# Side-chain requirements of a minibinder against a SOUL heme-binding protein

A site that mixes oily and polar groups poses a chemical problem: a binder must cover the nonpolar surface without stranding the charges and hydrogen-bonding groups beside it. The target here, a SOUL heme-binding protein from the Bacteroidota/Chlorobiota group, presents such a site, with phenylalanines and methionines on its helices and strands, and asparagines, aspartates, prolines and aromatic residues in the adjoining loops.

Target sequence: MKNILIIVLSLFSNFLMSQVEQQNYNTLQTFNKVEIREYPPAIYASVTTEDNNNSQFGILAGYIFGGNENKQKIAMTAPVHMHQNKLEKSSTMSFVMPSEYKIDELSKPNDERIEITKSVTKRYAAISYTGYNNSEKFNKYKSLLTRQLQKENIKTVGDPIYLGYDPPYKFWNRKNEVLIEIN

The binder is a three-helix protein of 71 residues.

Starting sequence: MFEDLKEILEEGQEEIKKKDSPEEKEKVMIKYKIKILKKAKDDKEDIEIVLFFIRGLEMYFFQENLRDEDN

Backbone model:
């Protein structure tokens, strides 16, 4: 009975994660909890703010729920990308557009703060962790990631990125990641 | 209906910004999660949309705590 309950809870958790499209990538290598990944091109809707009265999330949610010229409804995906540029005192949040769209099929945002871009293939190092996210956990895993990359002489590019996957009611198996671009 | 959830999210973000400690910010976050859930229940919103907005509130709370630590 205990094993059946564990299986049911696991299936329920996987079901909830599979309800939205997840961003594709290829795992090239794994060592010491670090994955080396190749991310193919993806389309992002992004907002960068330095000081604002509006949330980046609310702005981007407005776009996907019809805040664009054609009132196009765009499906939610996972993960949400977030990073801070400490030098510029700014932060950027990005939603990944569903893979079914070409960039010319995405309606122009009504909010001019939103930038629609298509990425190129890039390599990233990633570390995953579970549970409710907070700044202490993020900084811990960011440090672990960068230390492991230094040990392997892997050069990084730019700032670390936080990836948030899970809905908030999933307090024990929440998936969080720290990502950083590599050469 | 979506606009109402966006307004509740934005109110919560403004209140979180005004608090000084992580504990106070967390209390505000919980308060506004409850507001989002109540509004979605009243409006019979799609649960996926509701959870999406709750995720947005949590990400803002996380962003604010990271910003405070860097100061």
């Amino acid at each position: 009975m205990k094993n059946i309950l564990i299986i049911v809870l696991s299936l329920f958790s996987n079901f909830l994660m599979s309800q939205v499209e997840q961003q594709n990538y290829n795992t090239l290598q794994t060592f010491n909890k670090v994955e080396i990944r190749e991310y193919p091109p993806a389309i992002y809707a992004s907002v960068t703010t330095e000081d604002n009265n509006n949330s980046q999330f609310g702005i981007l949610a407005g776009y996907i729920f019809g805040g664009n010229e054609n009132k196009q409804k765009i499906a939610m995906t996972a993960p949400v990308h977030m990073h801070q540029n400490k030098l510029e005192k700014s932060s950027t949040m990005s939603f990944v557009m569903p893979s079914e769209y070409k960039i010319d099929e995405l309606s122009k945002p009504n909010d001019e703060r939103i930038e629609i871009t298509k990425s190129v293939t890039k390599r990233y190092a990633a570390i995953s962790y579970t549970g409710y996210n907070n700044s202490e956990k993020f900084n811990k895993y960011k440090s672990l990631l960068t230390r492991q990359l230094q040990k392997e002489n892997i050069k990084t590019v730019g700032d670390p990125i936080y990836l948030g996957y899970d809905p908030p009611y999933k307090f024990w198996n929440r998936k969080n990641e720290v990502l950083i671009e590599i050469n | 209906m979506f606009e109402d959830l966006k307004e509740i999210l934005e109110e919560g973000q403004e209140e979180i910004k005004k608090k000084d400690s992580p504990e106070e910010k967390e209390k505000v976050m919980i308060k506004y999660k409850i507001k989002i859930l109540k509004k979605a229940k009243d409006d019979k919103e799609d649960i996926e949309i509701v959870l999406f907005f709750i995720r947005g509130l949590e990400m803002y709370f996380f962003q604010e705590n990271l910003r405070d630590e860097d100061n």

All structures and changes in binding described here are computed, not measured. Each variant is made from, and compared with, the best design so far, called the template.

## Helix 3 and the target's strands

The Tyr60 to Phe mutation is predicted to leave the binder better able to bind the target. Neither ring holds a lasting target contact in this comparison, although binder Leu66 now meets target Gln84 and binder Arg67 meets target Asp51. Removing the hydroxyl may let helix 3 settle differently, but the contacts offer no direct explanation. Phe60 is carried forward.

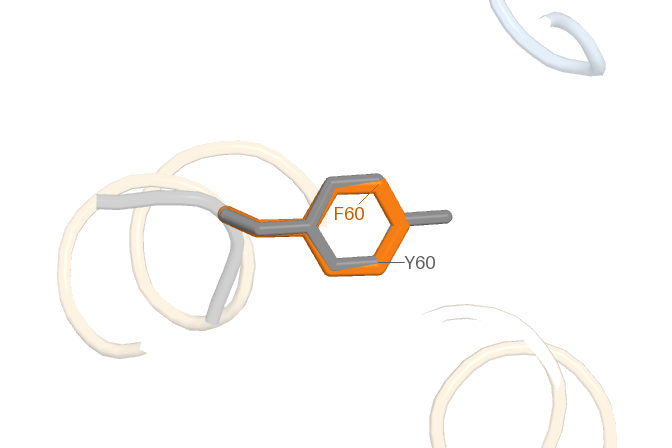
Binder Tyr60 to Phe, with the old side chain gray and the new one orange; target residues, blue in close-ups, are too distant to appear here. These views use one predicted model apiece and draw its polar contacts as dashes; the text follows the consensus of the predictions, so the two can differ.

Compared with the template, the binder carrying Arg55 to Asn and Asn65 to Gln shows a gain in predicted affinity. Binder Arg55 hydrogen-bonds to the backbone of target Gly164 and Tyr165 and rests against Asp166. Asn55 gives up the bond to target Tyr165 but adds bonds to Asp166 and Arg174, and a neutral amide may suit the neighborhood of that arginine better. Binder Asn65 only grazes target Ser135, whereas the longer Gln65 bonds to its backbone and lies against target Asn134. Either mutation could be responsible, and both enter the template.

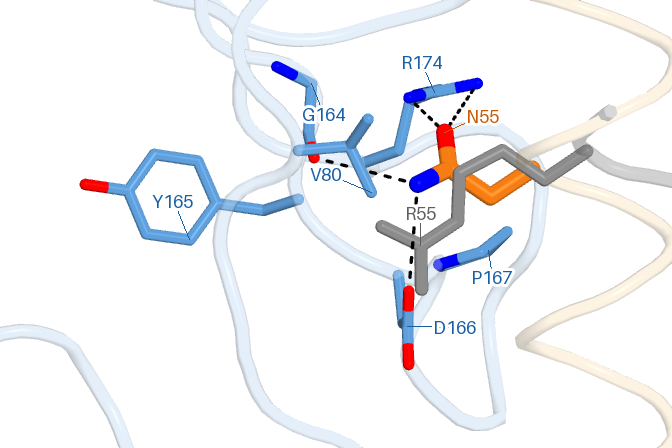
Binder Arg55 to Asn, with target Gly164, Tyr165, Asp166 and Arg174.

For Phe62 to Asp, predicted binding drops sharply. The binder's phenyl ring sits among target Met82, Phe138, Tyr162 and the stretch from Asn133 to Ser135. With aspartate, no reliable complex emerges. A small charged group would presumably leave this pocket underfilled while paying heavily to shed its water. Phe62 stays.

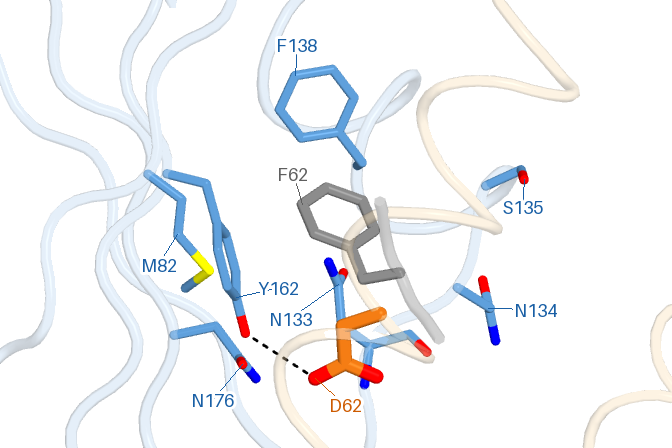
Binder Phe62 to Asp, with target Met82, Ser135, Phe138 and Tyr162.

## Around the turn between helices 2 and 3

With Lys38 to Ile and Lys41 to Leu in place, the binder is expected to underperform the template. Neither position, in helix 2 and the following loop respectively, engages the target consistently before or after, so contacts do not explain the loss. Trading charge for nonpolar surface may disfavor the binder's own structure. Both lysines are retained.

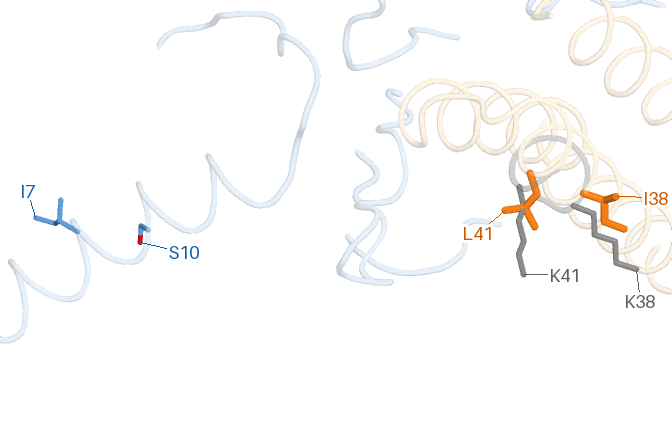
Binder Lys38 to Ile and Lys41 to Leu, with target Ile7 and Ser10.

Modelled binding after Ile47 to Trp is stronger. Early in helix 3, the isoleucine touches target Phe15, while the tryptophan lies against target Tyr169 instead. The broad indole plausibly makes a good partner for that aromatic loop residue. Helix 1 also adjusts, with binder Phe2 gaining target Ala61 and Gly62 and binder Lys6 leaving target Gly58. Trp47 joins the template.

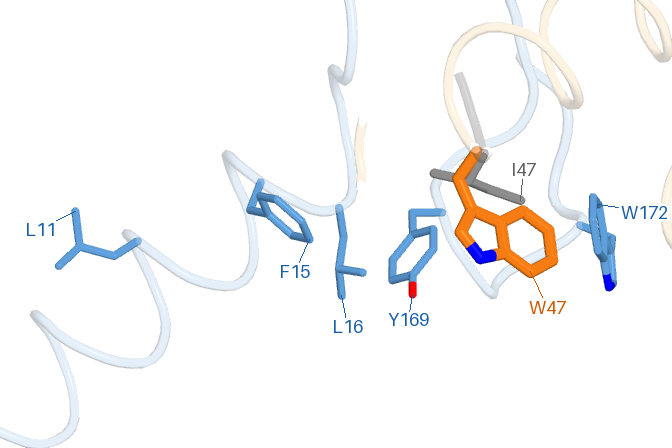
Binder Ile47 to Trp, with target Phe15, Tyr169 and Trp172.

## Along the length of helix 3

The Glu58 to Arg mutant looks like a step backward in predicted binding. Binder Glu58 lies against target Tyr132 and forms a salt bridge with target Arg174. Arginine still reaches the tyrosine but brings its positive charge up to Arg174, so attraction probably gives way to repulsion. The template keeps Glu58.

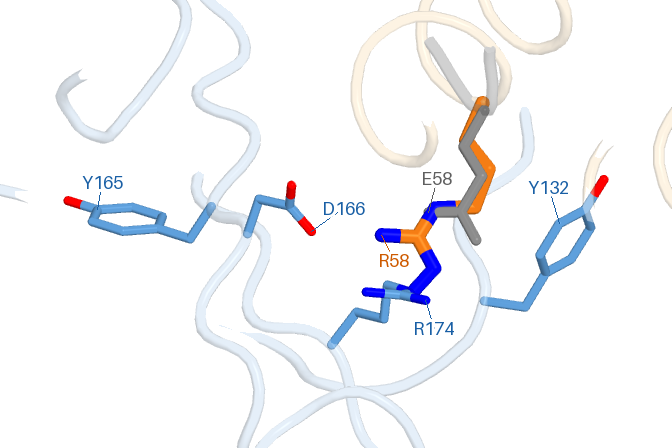
Binder Glu58 to Arg, with target Tyr132, Asp166 and Arg174.

The Glu69 to Asp variant is predicted to bind about as well as the template. Both carboxylates, near the end of helix 3, hydrogen-bond to target Ser135, which suggests that this interaction tolerates a shorter side chain. The mutation is not adopted.

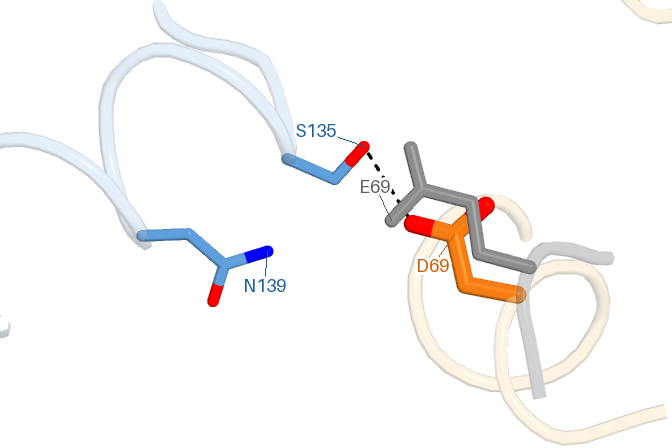
Binder Glu69 to Asp, with target Ser135 and Asn139.

Relative to the template, the binder carrying Leu51 to Lys shows a loss of computed affinity. The leucine nestles against target Pro167, Tyr169 and Trp172, while lysine retains only the proline. A flexible chain with a charged tip is likely a poor match for those aromatic faces, and a new hydrogen bond from binder Glu69 to target Asn139 does not appear to compensate. Leu51 stays.

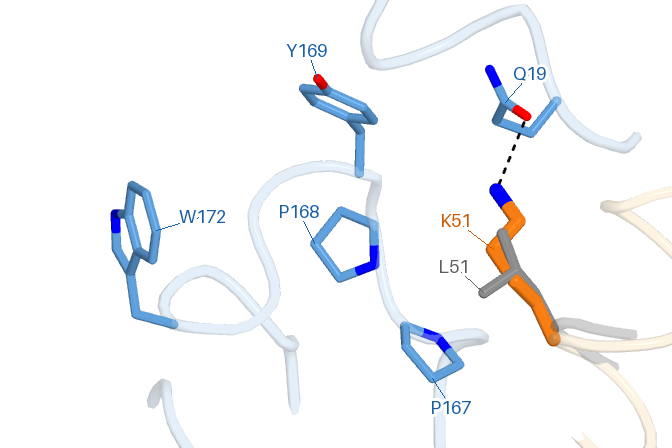
Binder Leu51 to Lys, with target Pro167, Tyr169 and Trp172.

For Glu48 to Pro, predicted binding is essentially unchanged. Contact moves from target Gln19 to its neighbor Ser18, while binder Gln13 and Lys17 exchange target Asn54 for nearby partners in the same loop. Proline usually disrupts helices and may be tolerated here because it falls near the start of helix 3. Glu48 is retained.

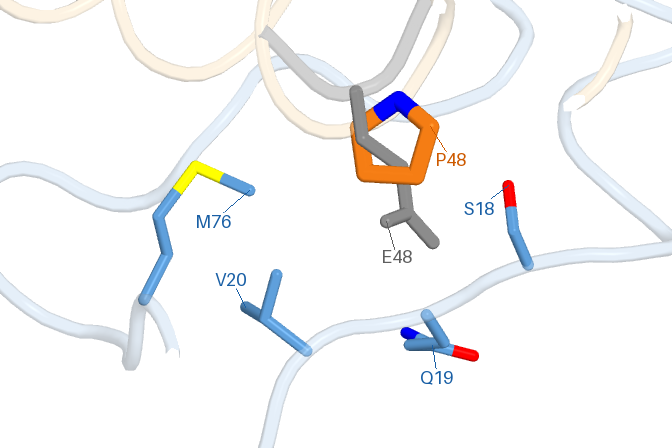
Binder Glu48 to Pro, with target Ser18, Gln19, Val20 and Met76.

With Glu45 to Ala in place, the binder is predicted to fall short of the template. Neither side chain has a persistent target partner, leaving the cause unclear. The effect may be indirect, since binder Phe2 loses target Ala61 and Gly62 as other contacts rearrange. The template keeps Glu45.

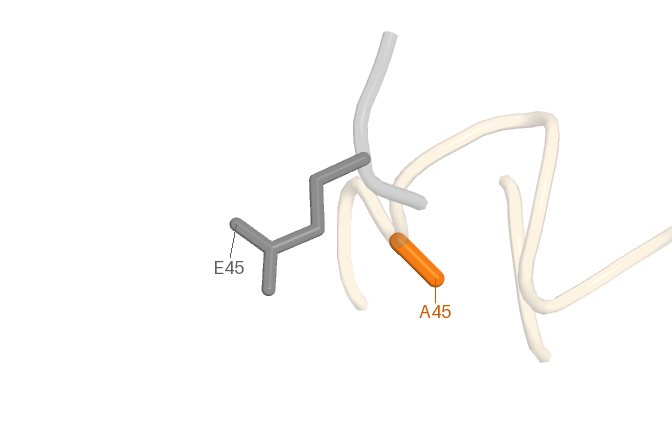
Binder Glu45 to Ala, with the old binder superimposed on the new pose and no target residue near enough to draw.

## The middle of helix 3 and neighboring helix 2

Computed binding after Gly56 to Ile is far weaker. Binder Gly56 only brushes target Phe57, and the isoleucine variant cannot be placed on the target with confidence. A likely reading is that the helix passes too close to the target here to accommodate a branched side chain. Gly56 stays.

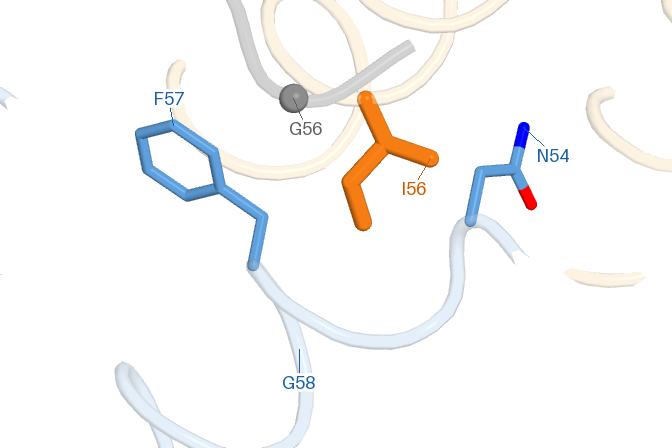
Binder Gly56 to Ile, with target Asn54, Phe57 and Gly58.

The Phe53 to Gln mutant looks like a large setback in predicted binding. Binder Phe53 rests against target Phe57, whereas glutamine yields no dependable bound arrangement. The polar amide probably cannot replace the ring-to-ring contact, and it may also disturb packing within the binder. Phe53 is retained.

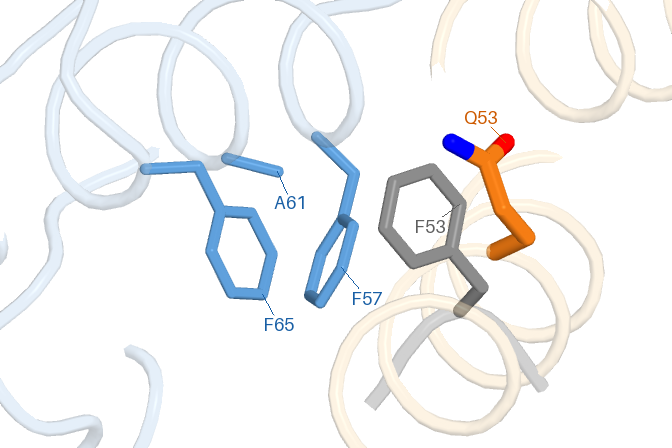
Binder Phe53 to Gln, with target Phe57, Ala61 and Phe65.

The Ile54 to Asp mutation is expected to leave the binder much less able to bind. Binder Ile54 makes only glancing contact with target Pro167 and Arg174, yet the variant has no well-defined position on the target. Such light contacts hardly explain so large an effect, which may instead reflect a need for nonpolar bulk within the binder. The mutation is discarded.

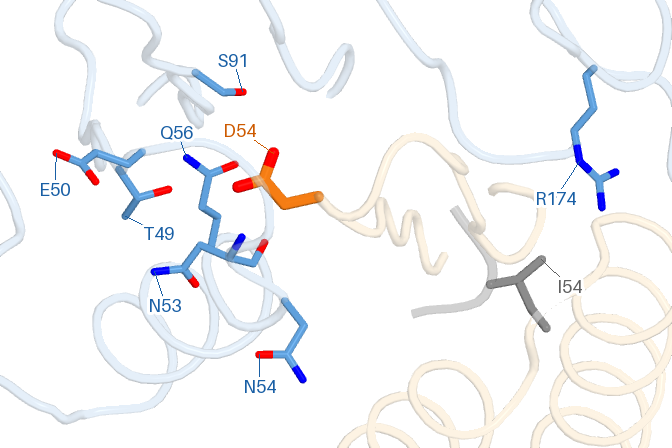
Binder Ile54 to Asp, with the variant superimposed on the earlier design's pose and target Asn53, Asn54, Gln56, Ser91 and Arg174 among the residues drawn.

Against the template, the binder carrying Leu37 to Asp shows a large loss of predicted affinity. From helix 2, Leu37 reaches target Trp172, while aspartate finds no stable partner. Losing nonpolar cover for the indole is a plausible cause, perhaps compounded by aspartate's low helix propensity. Leu37 stays.

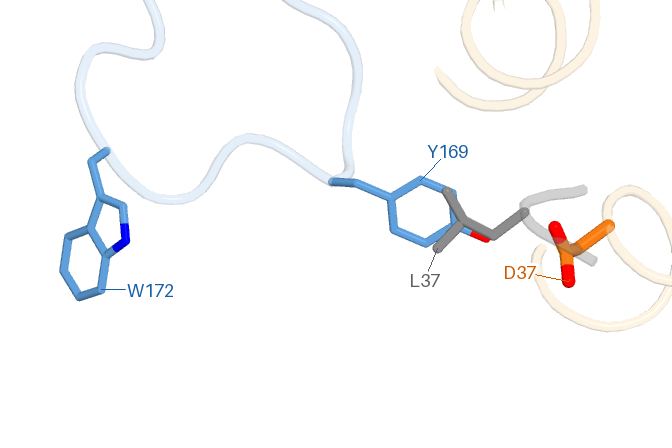
Binder Leu37 to Asp, with target Tyr169 and Trp172.

For Ile54 to Thr, modelled binding falls steeply. The faint contacts with target Pro167 and Arg174 disappear, and binder Phe2 slips off target Ala61 and Gly62. Threonine is neutral and branched like isoleucine, so charge alone cannot account for both results at this position. Threonine and aspartate each reduce hydrophobic bulk, which may be needed to hold the binder's helices in register. The template keeps Ile54.

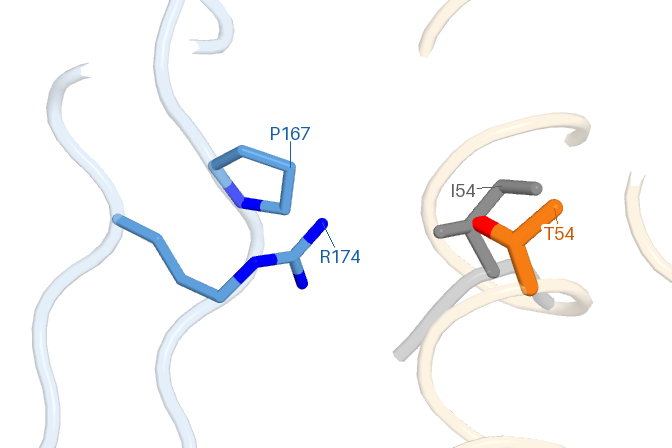
Binder Ile54 to Thr, with target Pro167 and Arg174.

## Beside the target's asparagine-rich loop

With Leu9 to Phe and Arg67 to Lys in place, the binder is predicted to roughly match the template. In helix 1, either residue at position 9 touches target Phe57. In helix 3, Lys67 preserves the arginine's contact with target Asn52 and adds a hydrogen bond to its backbone. Elsewhere, binder Glu26 gains target Tyr132, while binder Gln13 and Lys17 lose target Asn54. The mutations may be individually neutral or may offset each other, and neither is adopted.

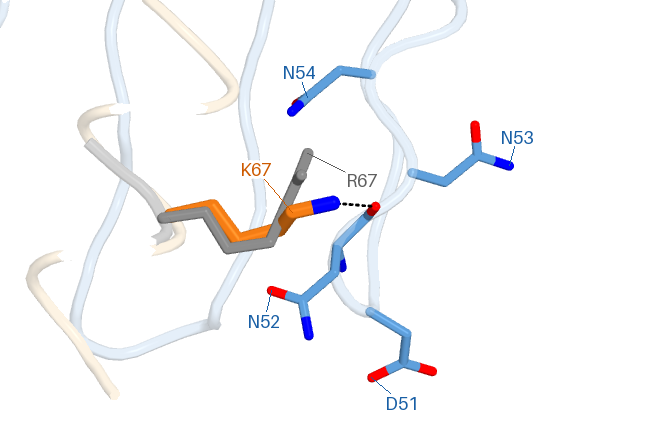
Binder Arg67 to Lys, with target Asp51, Asn52, Asn53 and Asn54.

## The interface as a whole

The best design carries Tyr60 to Phe, Arg55 to Asn, Asn65 to Gln and Ile47 to Trp. It is predicted to bind far better than the starting design, and its interface is modelled with confidence.

Final sequence: MFEDLKEILEEGQEEIKKKDSPEEKEKVMIKYKIKILKKAKDDKEDWEIVLFFINGLEMFFFQEQLRDEDN

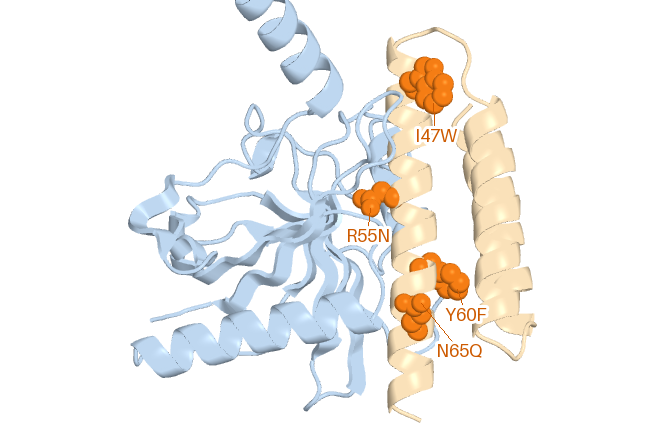
The final complex, with the target pale blue, the binder pale orange and side chains that differ from the start shown as orange spheres.

The predictions favor a binder whose third helix carries most of the interface on large nonpolar side chains. Binder Phe62 fills the pocket by target Met82, Phe138 and Tyr162, and binder Phe53 meets target Phe57. Binder Leu37, Trp47 and Leu51 together cover the target loop bearing Tyr169 and Trp172. Binder Phe52 and Met59 also lie on hydrophobic surface, though no variant tests them. Phenylalanine is preferred to tyrosine at binder position 60, which touches target Asn54 in the final complex.

Among polar groups, the predictions favor an acid at binder position 58, opposite target Arg174. The amides of binder Asn55 and Gln65, tested only together, are favored where they reach the backbone of target Gly164 and Ser135. Binder positions 48 and 69, and 9 and 67 as a pair, accept the alternatives tried without predicted gain.

The changes to avoid, on these predictions, are polar or charged replacements at binder positions 37, 51, 53, 54 and 62, a positive charge at 58 and bulk in place of Gly56. Sparse contact does not make a position free to change: the models also favor keeping binder Ile54, Glu45 and the pair Lys38 and Lys41, all of which have little or no direct hold on the target.